A helix that sets valine, leucine and alanine among charged side chains poses a mixed chemical problem: a binder has to cover the nonpolar surface while leaving the nearby charges in water or giving them partners. Such a helix, with its neighbouring loops, formed the site for a nanobody (VHH) on a RidA/YER057c/UK114 family protein from Pseudomonadota. All structures and outcomes here came from a computational model, so they are plausible predictions that no experiment has checked.

Target sequence: MSINRISSNPRLSGAVTFADLVFLSGQVPGASTEVGAQTREVLEKIDVLLAEAGSDKDHLLSATIYLKDIGEDFAAMNEAWSAWLTPGQAPTRTTVQAELARPQVRVEITVIAARR

Starting nanobody: DVQLVESGGGLVQAGGSLRLSCAASGFTFSDDGMYWGRQAPGKGREWVSFIKPDGSSTAYASSVKGRFTISRDNAKNTLYLQMNNLKPEDTALYYCAKLVTFSDGNITISWGQGTQVTVSS

Co-folded model of the target and the binder:
């Protein structure tokens, strides 16, 4: 089986496909400071990477959501996440607090999906 | 410096057709997959269609599949979206886009300014 790498640099690939599976690197927000807006930015990047990998948000299998401050950020992140999903198509999901790589980043999301 | 300029939007009756164009410059167009996205009033941007760098494969959001066709002309650095059988729910600002990967691994989306499509009933 072949491995296909998308949006790669020497340290990571934005997405990797293997057989019917698609793995995304954790996506981080752009310039927004508020976690709801940050989540929407992250989900935009996920949409585009999934499309390039031959998948979409209706083929999600698993999602891991990392929050800088889960007590403060959970509700606003969930609002953006729920608005983005197609009803009835939610993946498995883990949401945890973690130290994120840059001080302004409040959310990071990685997903595994099936190819269409 | 990535530049994406959309054109071809307008007002059209339901059931009608439009063809959008996106003139690309500032990067090697033939090296990159290209996207169309759209933003309806009060909603976030959503992807609409994708085409591989060589044009060999395309993908569509379920809401437009069978009605919209993405294509590209790598000799003219131009991306196209043929939109047929338009519906009022297709009313949106339409953008072409590409992914930009930075050396630190960060990925961003470079969007054009958009072209307005309005579908009247």
């Amino acid at each position: 089986m072949s491995i296909n790498r998308i949006s790669s640099n020497p340290r990571l690939s934005g997405a990797v496909t293997f057989a019917d599976l698609v793995f995304l690197s954790g996506q981080v927000p752009g310039a927004s400071t508020e976690v709801g807006a940050q989540t929407r930015e992250v989900l935009e990047k996920i949409d585009v990477l999934l499309a390039e990998a031959g998948s979409d948000k209706d083929h999600l299998l698993s999602a891991t959501i990392y929050l800088k401050d889960i007590g403060e950020d959970f509700a606003a992140m969930n609002e953006a996440w729920s608005a983005w999903l197609t009803p009835g198509q939610a993946p498995t999901r883990t949401t945890v607090q973690a130290e994120l790589a840059r001080p302004q980043v409040r959310v990071e999301i990685t997903v595994i999906a099936a190819r269409r | 410096d990535v530049q994406l300029v959309e054109s071809g939007g307008g007002l059209v009756q339901a059931g009608g057709s439009l063809r959008l164009s996106c003139a690309a410059s500032g990067f090697t167009f033939s090296d990159d997959g290209m996207y169309w996205g759209r933003q309806a009033p009060g909603k976030g941007r959503e992807w609409v269609s994708f085409i591989k760098p060589d044009g060999s494969s395309t993908a569509y959001a379920s809401s437009v599949k069978g009605r919209f066709t993405i294509s590209r002309d790598n000799a003219k650095n131009t991306l196209y979206l043929q939109m047929n059988n338009l519906k009022p729910e297709d009313t949106a600002l339409y953008y072409c886009a590409k992914l930009v990967t930075f050396s630190d691994g960060n990925i961003t989306i470079s969007w054009g300014q958009g072209t307005q499509v309005t579908v009247s009933s």

Residues are numbered sequentially along each chain, without an antibody scheme. At the start, binder Y35, W47, F50, L99, I107, I109 and W111 lay against the target helix from E44 to E52, while the tip of CDR3 reached target N9, R11 and R102. Every mutation was in the binder, and each design was made from and compared with the best so far, called the reference.

The first design combined F50R in CDR2 with G105K and I107N in CDR3. F50 had rested on target A51 and E52, G105 had grazed target N9 and L12, and I107 had packed against target L49 while its backbone hydrogen-bonded to target K45. Predicted affinity was far lower. The model could not place the binder reliably, so no new contacts could be read. Trading nonpolar side chains for charged or polar ones probably hurt, but no single mutation could be blamed.

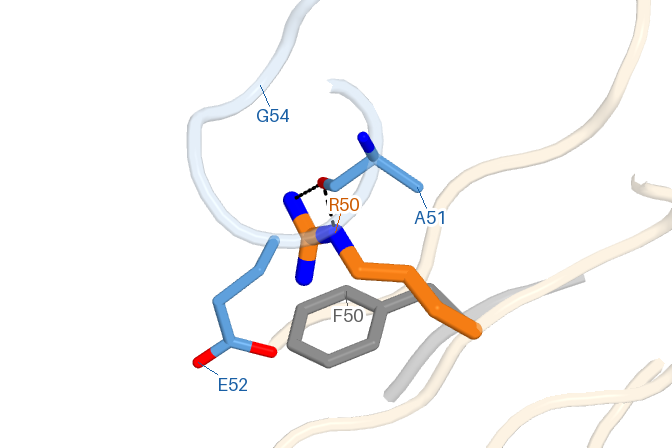
F50R, with the old side chain in gray, the new one in orange, and target A51, E52 and G54 in blue. Here and below, any dashes link polar atoms that lie close in one sampled model; the text follows the consensus of the predictions, so the two can differ.

V100S, S103D and N106S were tried together in CDR3. V100 had no stable partner, the S103 backbone had hydrogen-bonded to target N9 and R11, and N106 had brushed target V28, K45 and R102. Predicted affinity was about the same, and the start remained the reference. D103 kept only the bond to R11, while S106 bonded to target Q27 and the backbone of V28. These gains and losses may have cancelled.

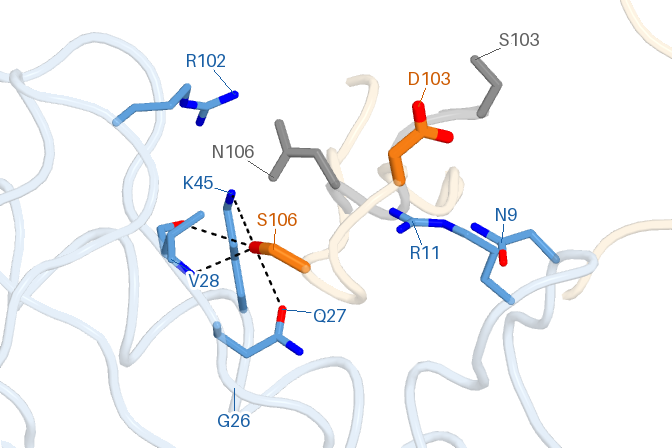
N106S and S103D among target residues including N9, R11, Q27 and V28.

V100T alone put a hydroxyl on a CDR3 residue that had made no lasting contact with the target. It left predicted affinity essentially unchanged and was not kept. Threonine found no partner either, which probably explains the indifference.

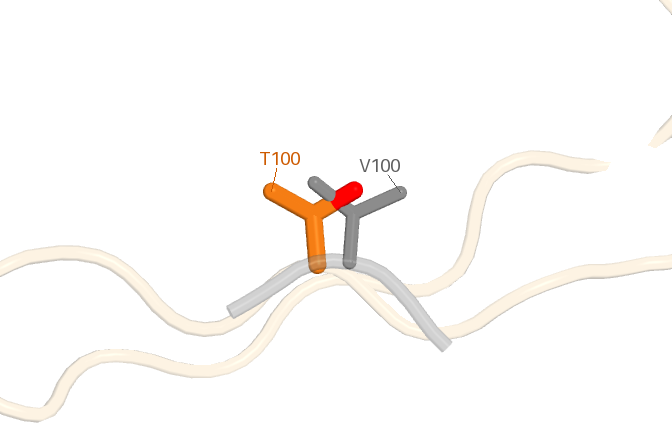
V100T, with no target residue near enough to be drawn.

L99I moved the branch point of a CDR3 side chain that had lain against target V48 and L49. Predicted affinity was higher, and this design became the reference. I99 covered the same residues, while binder I107 gained packing against target Q27 and K45. Isoleucine branches closer to the backbone than leucine, so it may have settled the loop in a way that seated I107 better.

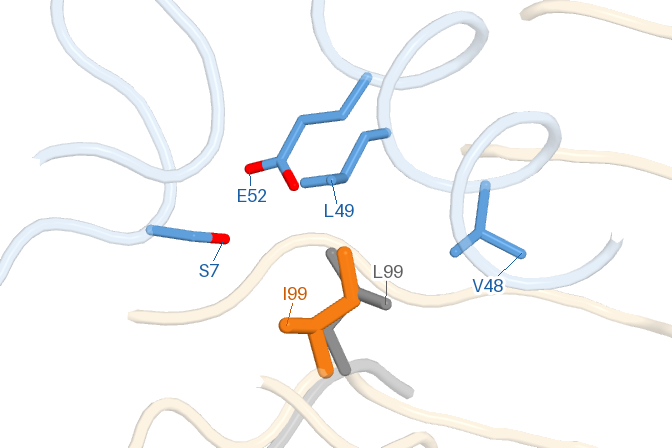
L99I beside target S7, V48, L49 and E52.

The next design carried I99N, F102Q and G105V. I99 had covered target V48 and L49, the F102 backbone had bonded to target N9, and G105 had skimmed target N9, R11 and L12. The combination was dropped because its predicted affinity was lower. N99 exchanged the packing for a hydrogen bond to target E52, Q102 kept the backbone bond, and V105 only grazed the target. Binder N106 gained a bond to target K45, but I107 left target Q27. The new polar contacts apparently did not repay the lost packing.

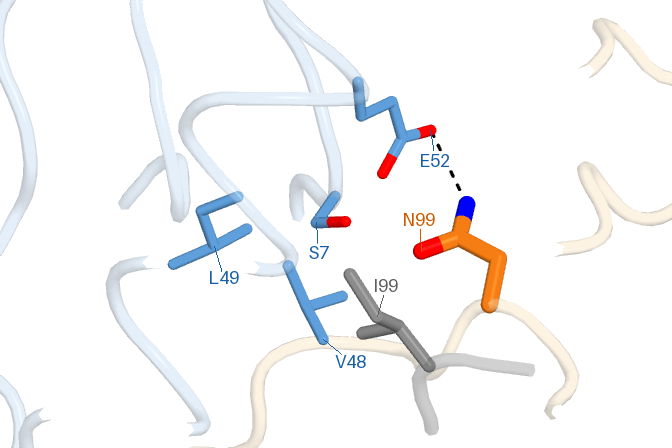
I99N with target S7, V48, L49 and E52.

Y35K changed a CDR1 tyrosine that had packed against target V48 and hydrogen-bonded to its backbone and to target E52. The result was a far lower predicted affinity, and tyrosine stayed. No dependable binding pose emerged. Lysine could in principle pair with E52, but a flexible, charged chain was probably a poor substitute for a ring lying over valine.

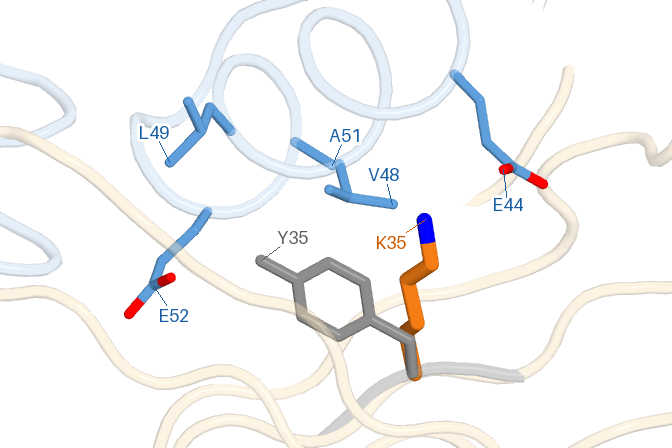
Y35K laid onto the reference pose, with target E44, V48, L49, A51 and E52.

F102V, D104R and I107T came next. The backbones of F102 and D104 had bonded to target N9 and R11 respectively, and I107 had packed against target Q27, K45 and L49. Predicted affinity fell far below that of the reference. T107 hydrogen-bonded to K45 but lost the packing, V102 merely brushed target G30, and R104 had no stable partner. Binder S103 also lost its bond to target R11, and I109 came off target V48. Much of CDR3 seemed to have loosened, though the cause was not isolated.

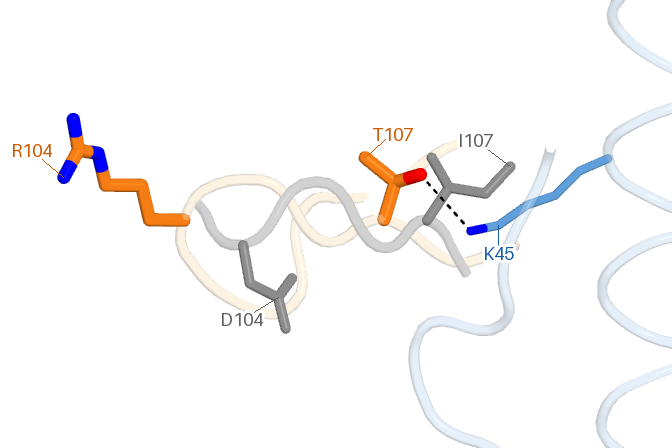
I107T and D104R with target K45, the earlier binder laid onto the new pose.

Another design joined Y35W, F50G and F102N. Y35 had engaged target V48 and E52, F50 had covered target A51 and E52, and F102 had bonded through its backbone to target N9. Predicted affinity came out lower, so none was retained. W35 still lay on V48 but lacked the tyrosine's hydrogen bonds, G50 made no lasting contact, and N102 kept its bond. Binder N106 gained contacts with target V28 and K45, while I99 lost target L49 and I109 lost target E44. Thinner coverage of the helix was the likely cost.

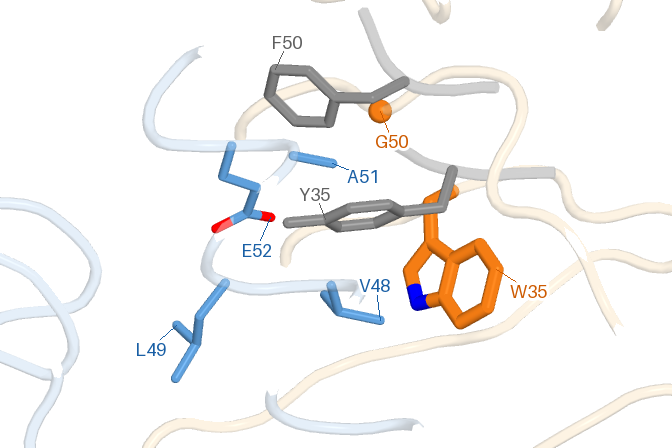
Y35W and F50G opposite target V48, L49, A51 and E52.

I107V removed a single carbon from the side chain that had reached target Q27, K45 and L49. Predicted affinity was far lower, and isoleucine was kept. V107 preserved the backbone hydrogen bond to K45 but none of the packing. In this reference, the loop's position may have depended on the extra reach of isoleucine.

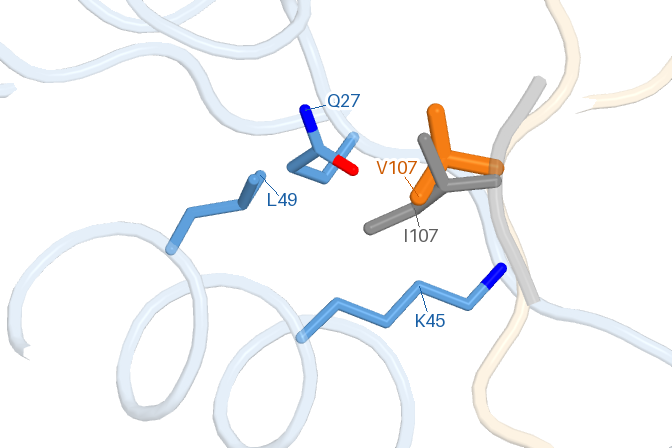
I107V near target Q27, K45 and L49.

G105Y placed a large ring at the CDR3 tip, where glycine had lightly touched target N9, R11 and L12. There was no appreciable change in predicted affinity, and the reference stood. Y105 found no steady partner. Binder D104 gained packing and a salt bridge with target R11, and N106 settled against target V28, but backbone bonds to R11 and the contact of I107 with target Q27 disappeared. The loop appeared to have swapped contacts of similar worth.

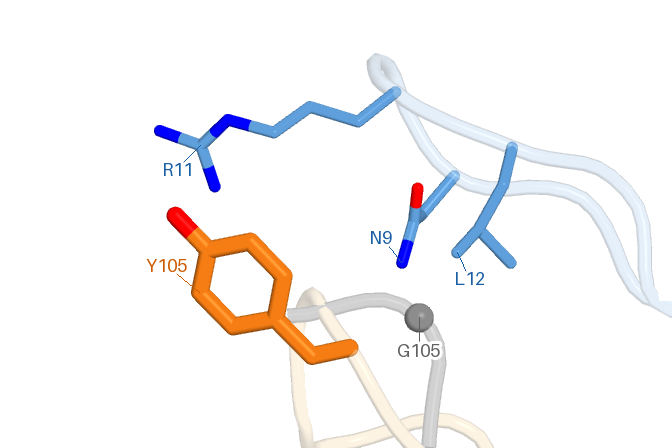
G105Y with target N9, R11 and L12.

I109L substituted an isomer for the CDR3 isoleucine that had sat against target E44, K45 and V48. This design was rejected, with a far lower predicted affinity. L109 still met E44 and V48 but no longer K45. Since the two side chains are alike in size and nonpolar character, shape probably mattered, perhaps through the fit against the lysine's hydrocarbon stem.

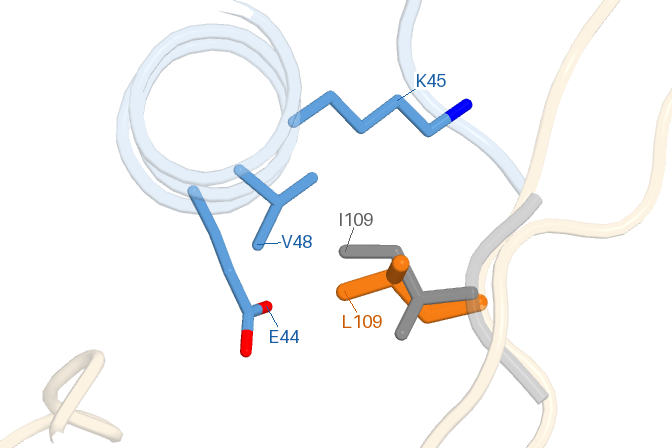
I109L against target E44, K45 and V48.

D31S in CDR1 was combined with I99V and N106S. D31 had no regular partner, I99 had lain on target V48 and L49, and N106 had grazed target V28, K45 and R102. Predicted affinity stayed roughly level, leaving the reference in place. Neither serine engaged the target, V99 retained only V48, and binder I107 lost target Q27. A smaller side chain at 99 seemed tolerable when it remained nonpolar.

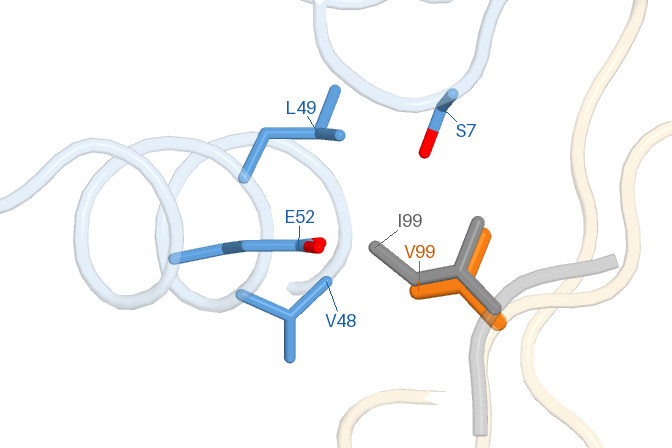
I99V next to target S7, V48, L49 and E52.

I99V was then tried with S103T and I107W. I99 had packed against target V48 and L49, the S103 backbone had bonded to target N9 and R11, and I107 had contacted target Q27, K45 and L49. Higher predicted affinity made this the new reference, with all three mutations carried forward. The pose shifted, and W107 spread over target K45, V48 and L49, keeping the backbone bond to K45, while V99 only brushed V48 and T103 lost steady contact. Binder F102 met target G30, and N106 bonded to target K45 and the P29 backbone. The bonds from binder Y35 to target V48 and from D104 to target R11 were lost. The broad indole may have taken over surface vacated at 99, although its contribution was not isolated.

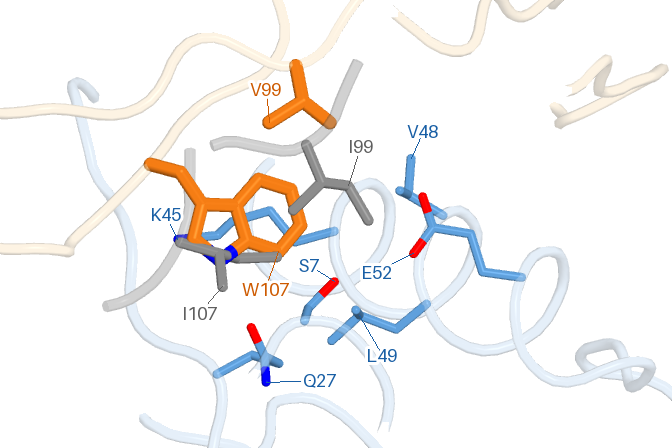
I107W and I99V with target residues including Q27, K45, V48 and L49.

The following design contained Y35H, the reversion T103S, and N106S. Y35 had rested on target V48 and bonded to target E52, T103 had no stable partner, and N106 had bonded to target P29 and K45 and leaned on target R102. Predicted affinity was higher again, and the design became the reference. In another shift of pose, H35 packed against both V48 and E52 and kept the bond to E52, while neither new serine held a contact. Binder F50 gained packing on target A51, framework S62 bonded to target D58, and the G105 backbone bonded to target N9. Binder F102, D104 and W107 lost target G30, R102 and V48 respectively. The smaller ring may have helped the nanobody sit closer to the helix, but the serines could also have contributed.

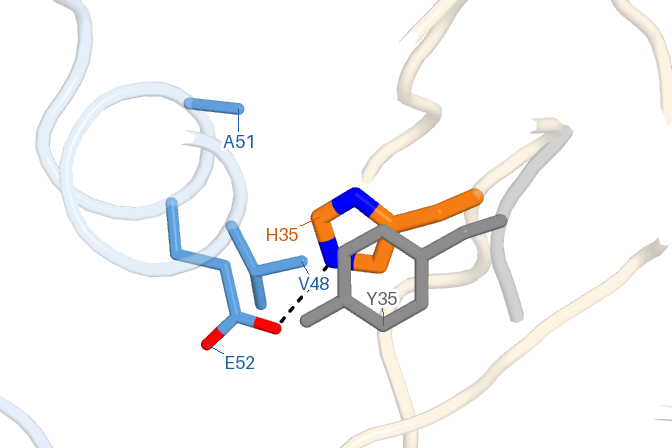
Y35H beside target V48, A51 and E52.

H35F, G105F and W107D were introduced together. H35 had engaged target V48 and E52, the G105 backbone had bonded to target N9, and W107 had covered target K45 and L49. They gave a far lower predicted affinity and were discarded. The binder's placement was too uncertain to assign contacts. Phenylalanine cannot replace histidine's hydrogen bond, and aspartate would put a charge beside L49, so either might have been responsible, as might the added bulk at 105.

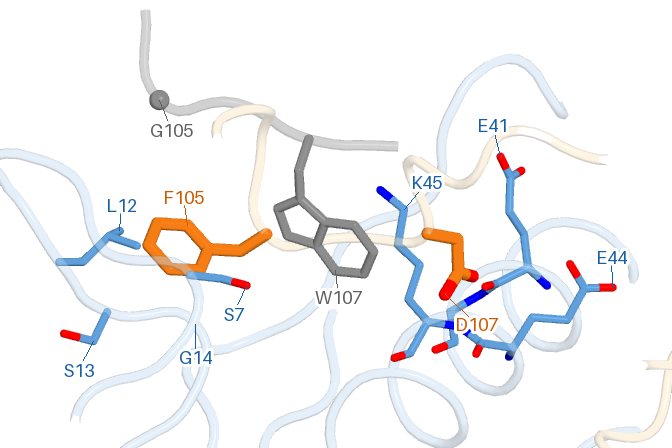
W107D and G105F laid onto the reference pose, with target residues including L12, E41, E44 and K45.

A59E in CDR2 accompanied G105Y and I109R. A59 had just reached target R116, G105 had bonded to target N9, and I109 had packed against target E44, K45 and V48. Relative to the reference, predicted affinity was far lower. The pose moved, and salt bridges formed from R109 to target E44, from E59 to target R116 and from binder D104 to target R11. Y105 met target A101, and binder W47 and W107 gained target V48. However, the packing at 109 vanished, E59 sat near the like charge of target D56, and binder S62 lost target D58. Salt bridges often yield little near water, and these probably could not offset the losses.

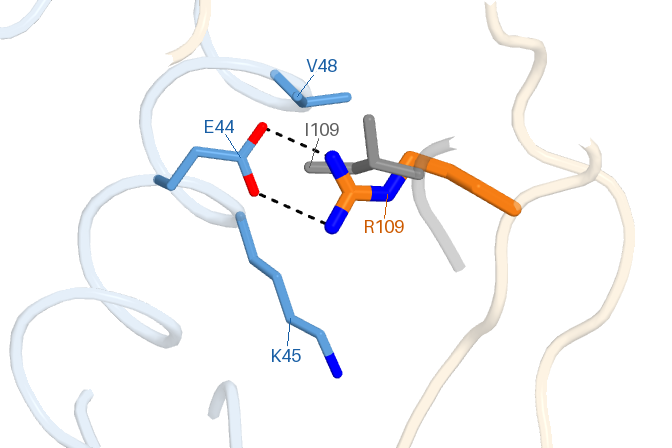
I109R with target E44, K45 and V48.

W107V shrank the side chain that had lain across target K45 and L49. Predicted affinity was about the same, so tryptophan remained. V107 made only a backbone bond to K45, binder V99 gained packing on target V48, and S62 lost its bond to target D58. Valine at 107 had been very costly in an earlier reference, and the contacts do not fully explain the difference. The shifted interface may have relied less on this position.

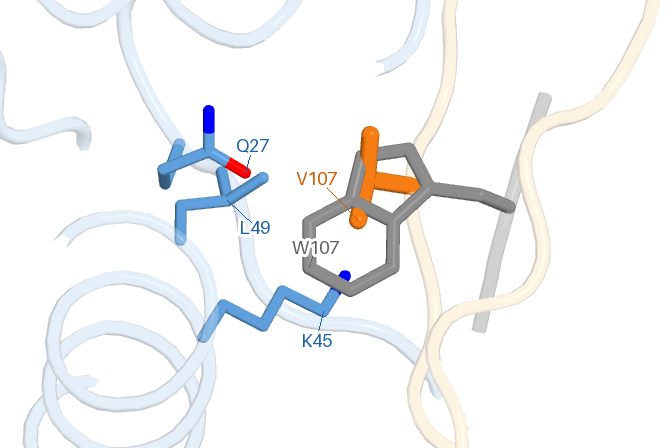
W107V near target Q27, K45 and L49.

The best design overall differed from the start by Y35H, L99V, N106S and I107W. Its predicted affinity was far higher than that of the starting nanobody, and its interface was modelled with confidence.

Final nanobody: DVQLVESGGGLVQAGGSLRLSCAASGFTFSDDGMHWGRQAPGKGREWVSFIKPDGSSTAYASSVKGRFTISRDNAKNTLYLQMNNLKPEDTALYYCAKVVTFSDGSWTISWGQGTQVTVSS

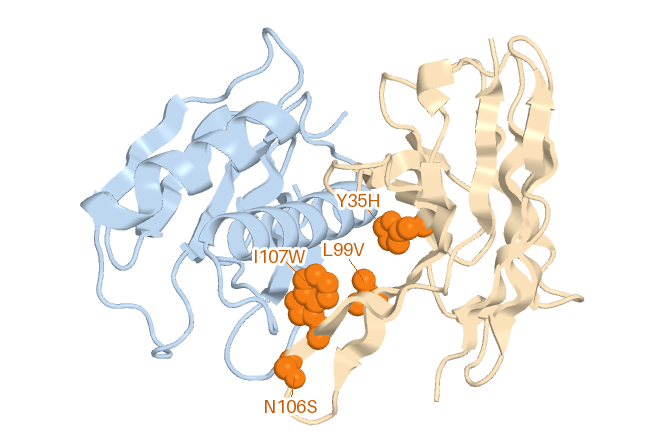
The whole final complex, with the target in pale blue, the binder in pale orange and the side chains that differ from the start as orange spheres.

Taken together, the predictions favored a binder that covered target V48, L49 and A51 and met the surrounding charges with polar groups. At binder position 35 they favored a ring able to hydrogen-bond to target E52, with histidine in the best design. Aromatic W47 and F50 covered target A51 and its neighbours, and position 109 called for isoleucine against target E44, K45 and V48. Position 99 suited isoleucine or valine. At 107, tryptophan covered target K45 and L49, although the need for bulk depended on the rest of the interface. At the edges, binder R45 formed a salt bridge with target E44, S62 bonded to target D58, and the G105 backbone bonded to target N9, while positions 100, 103 and 106 tolerated small polar residues.

The predictions argued against lysine at 35 and even the conservative leucine at 109. Less directly, since these came with other mutations, they disfavored removing the ring at 50 and putting polar or charged side chains at 99, 107 or 109. Designs that traded nonpolar packing on the helix for new hydrogen bonds or salt bridges generally had lower predicted affinity.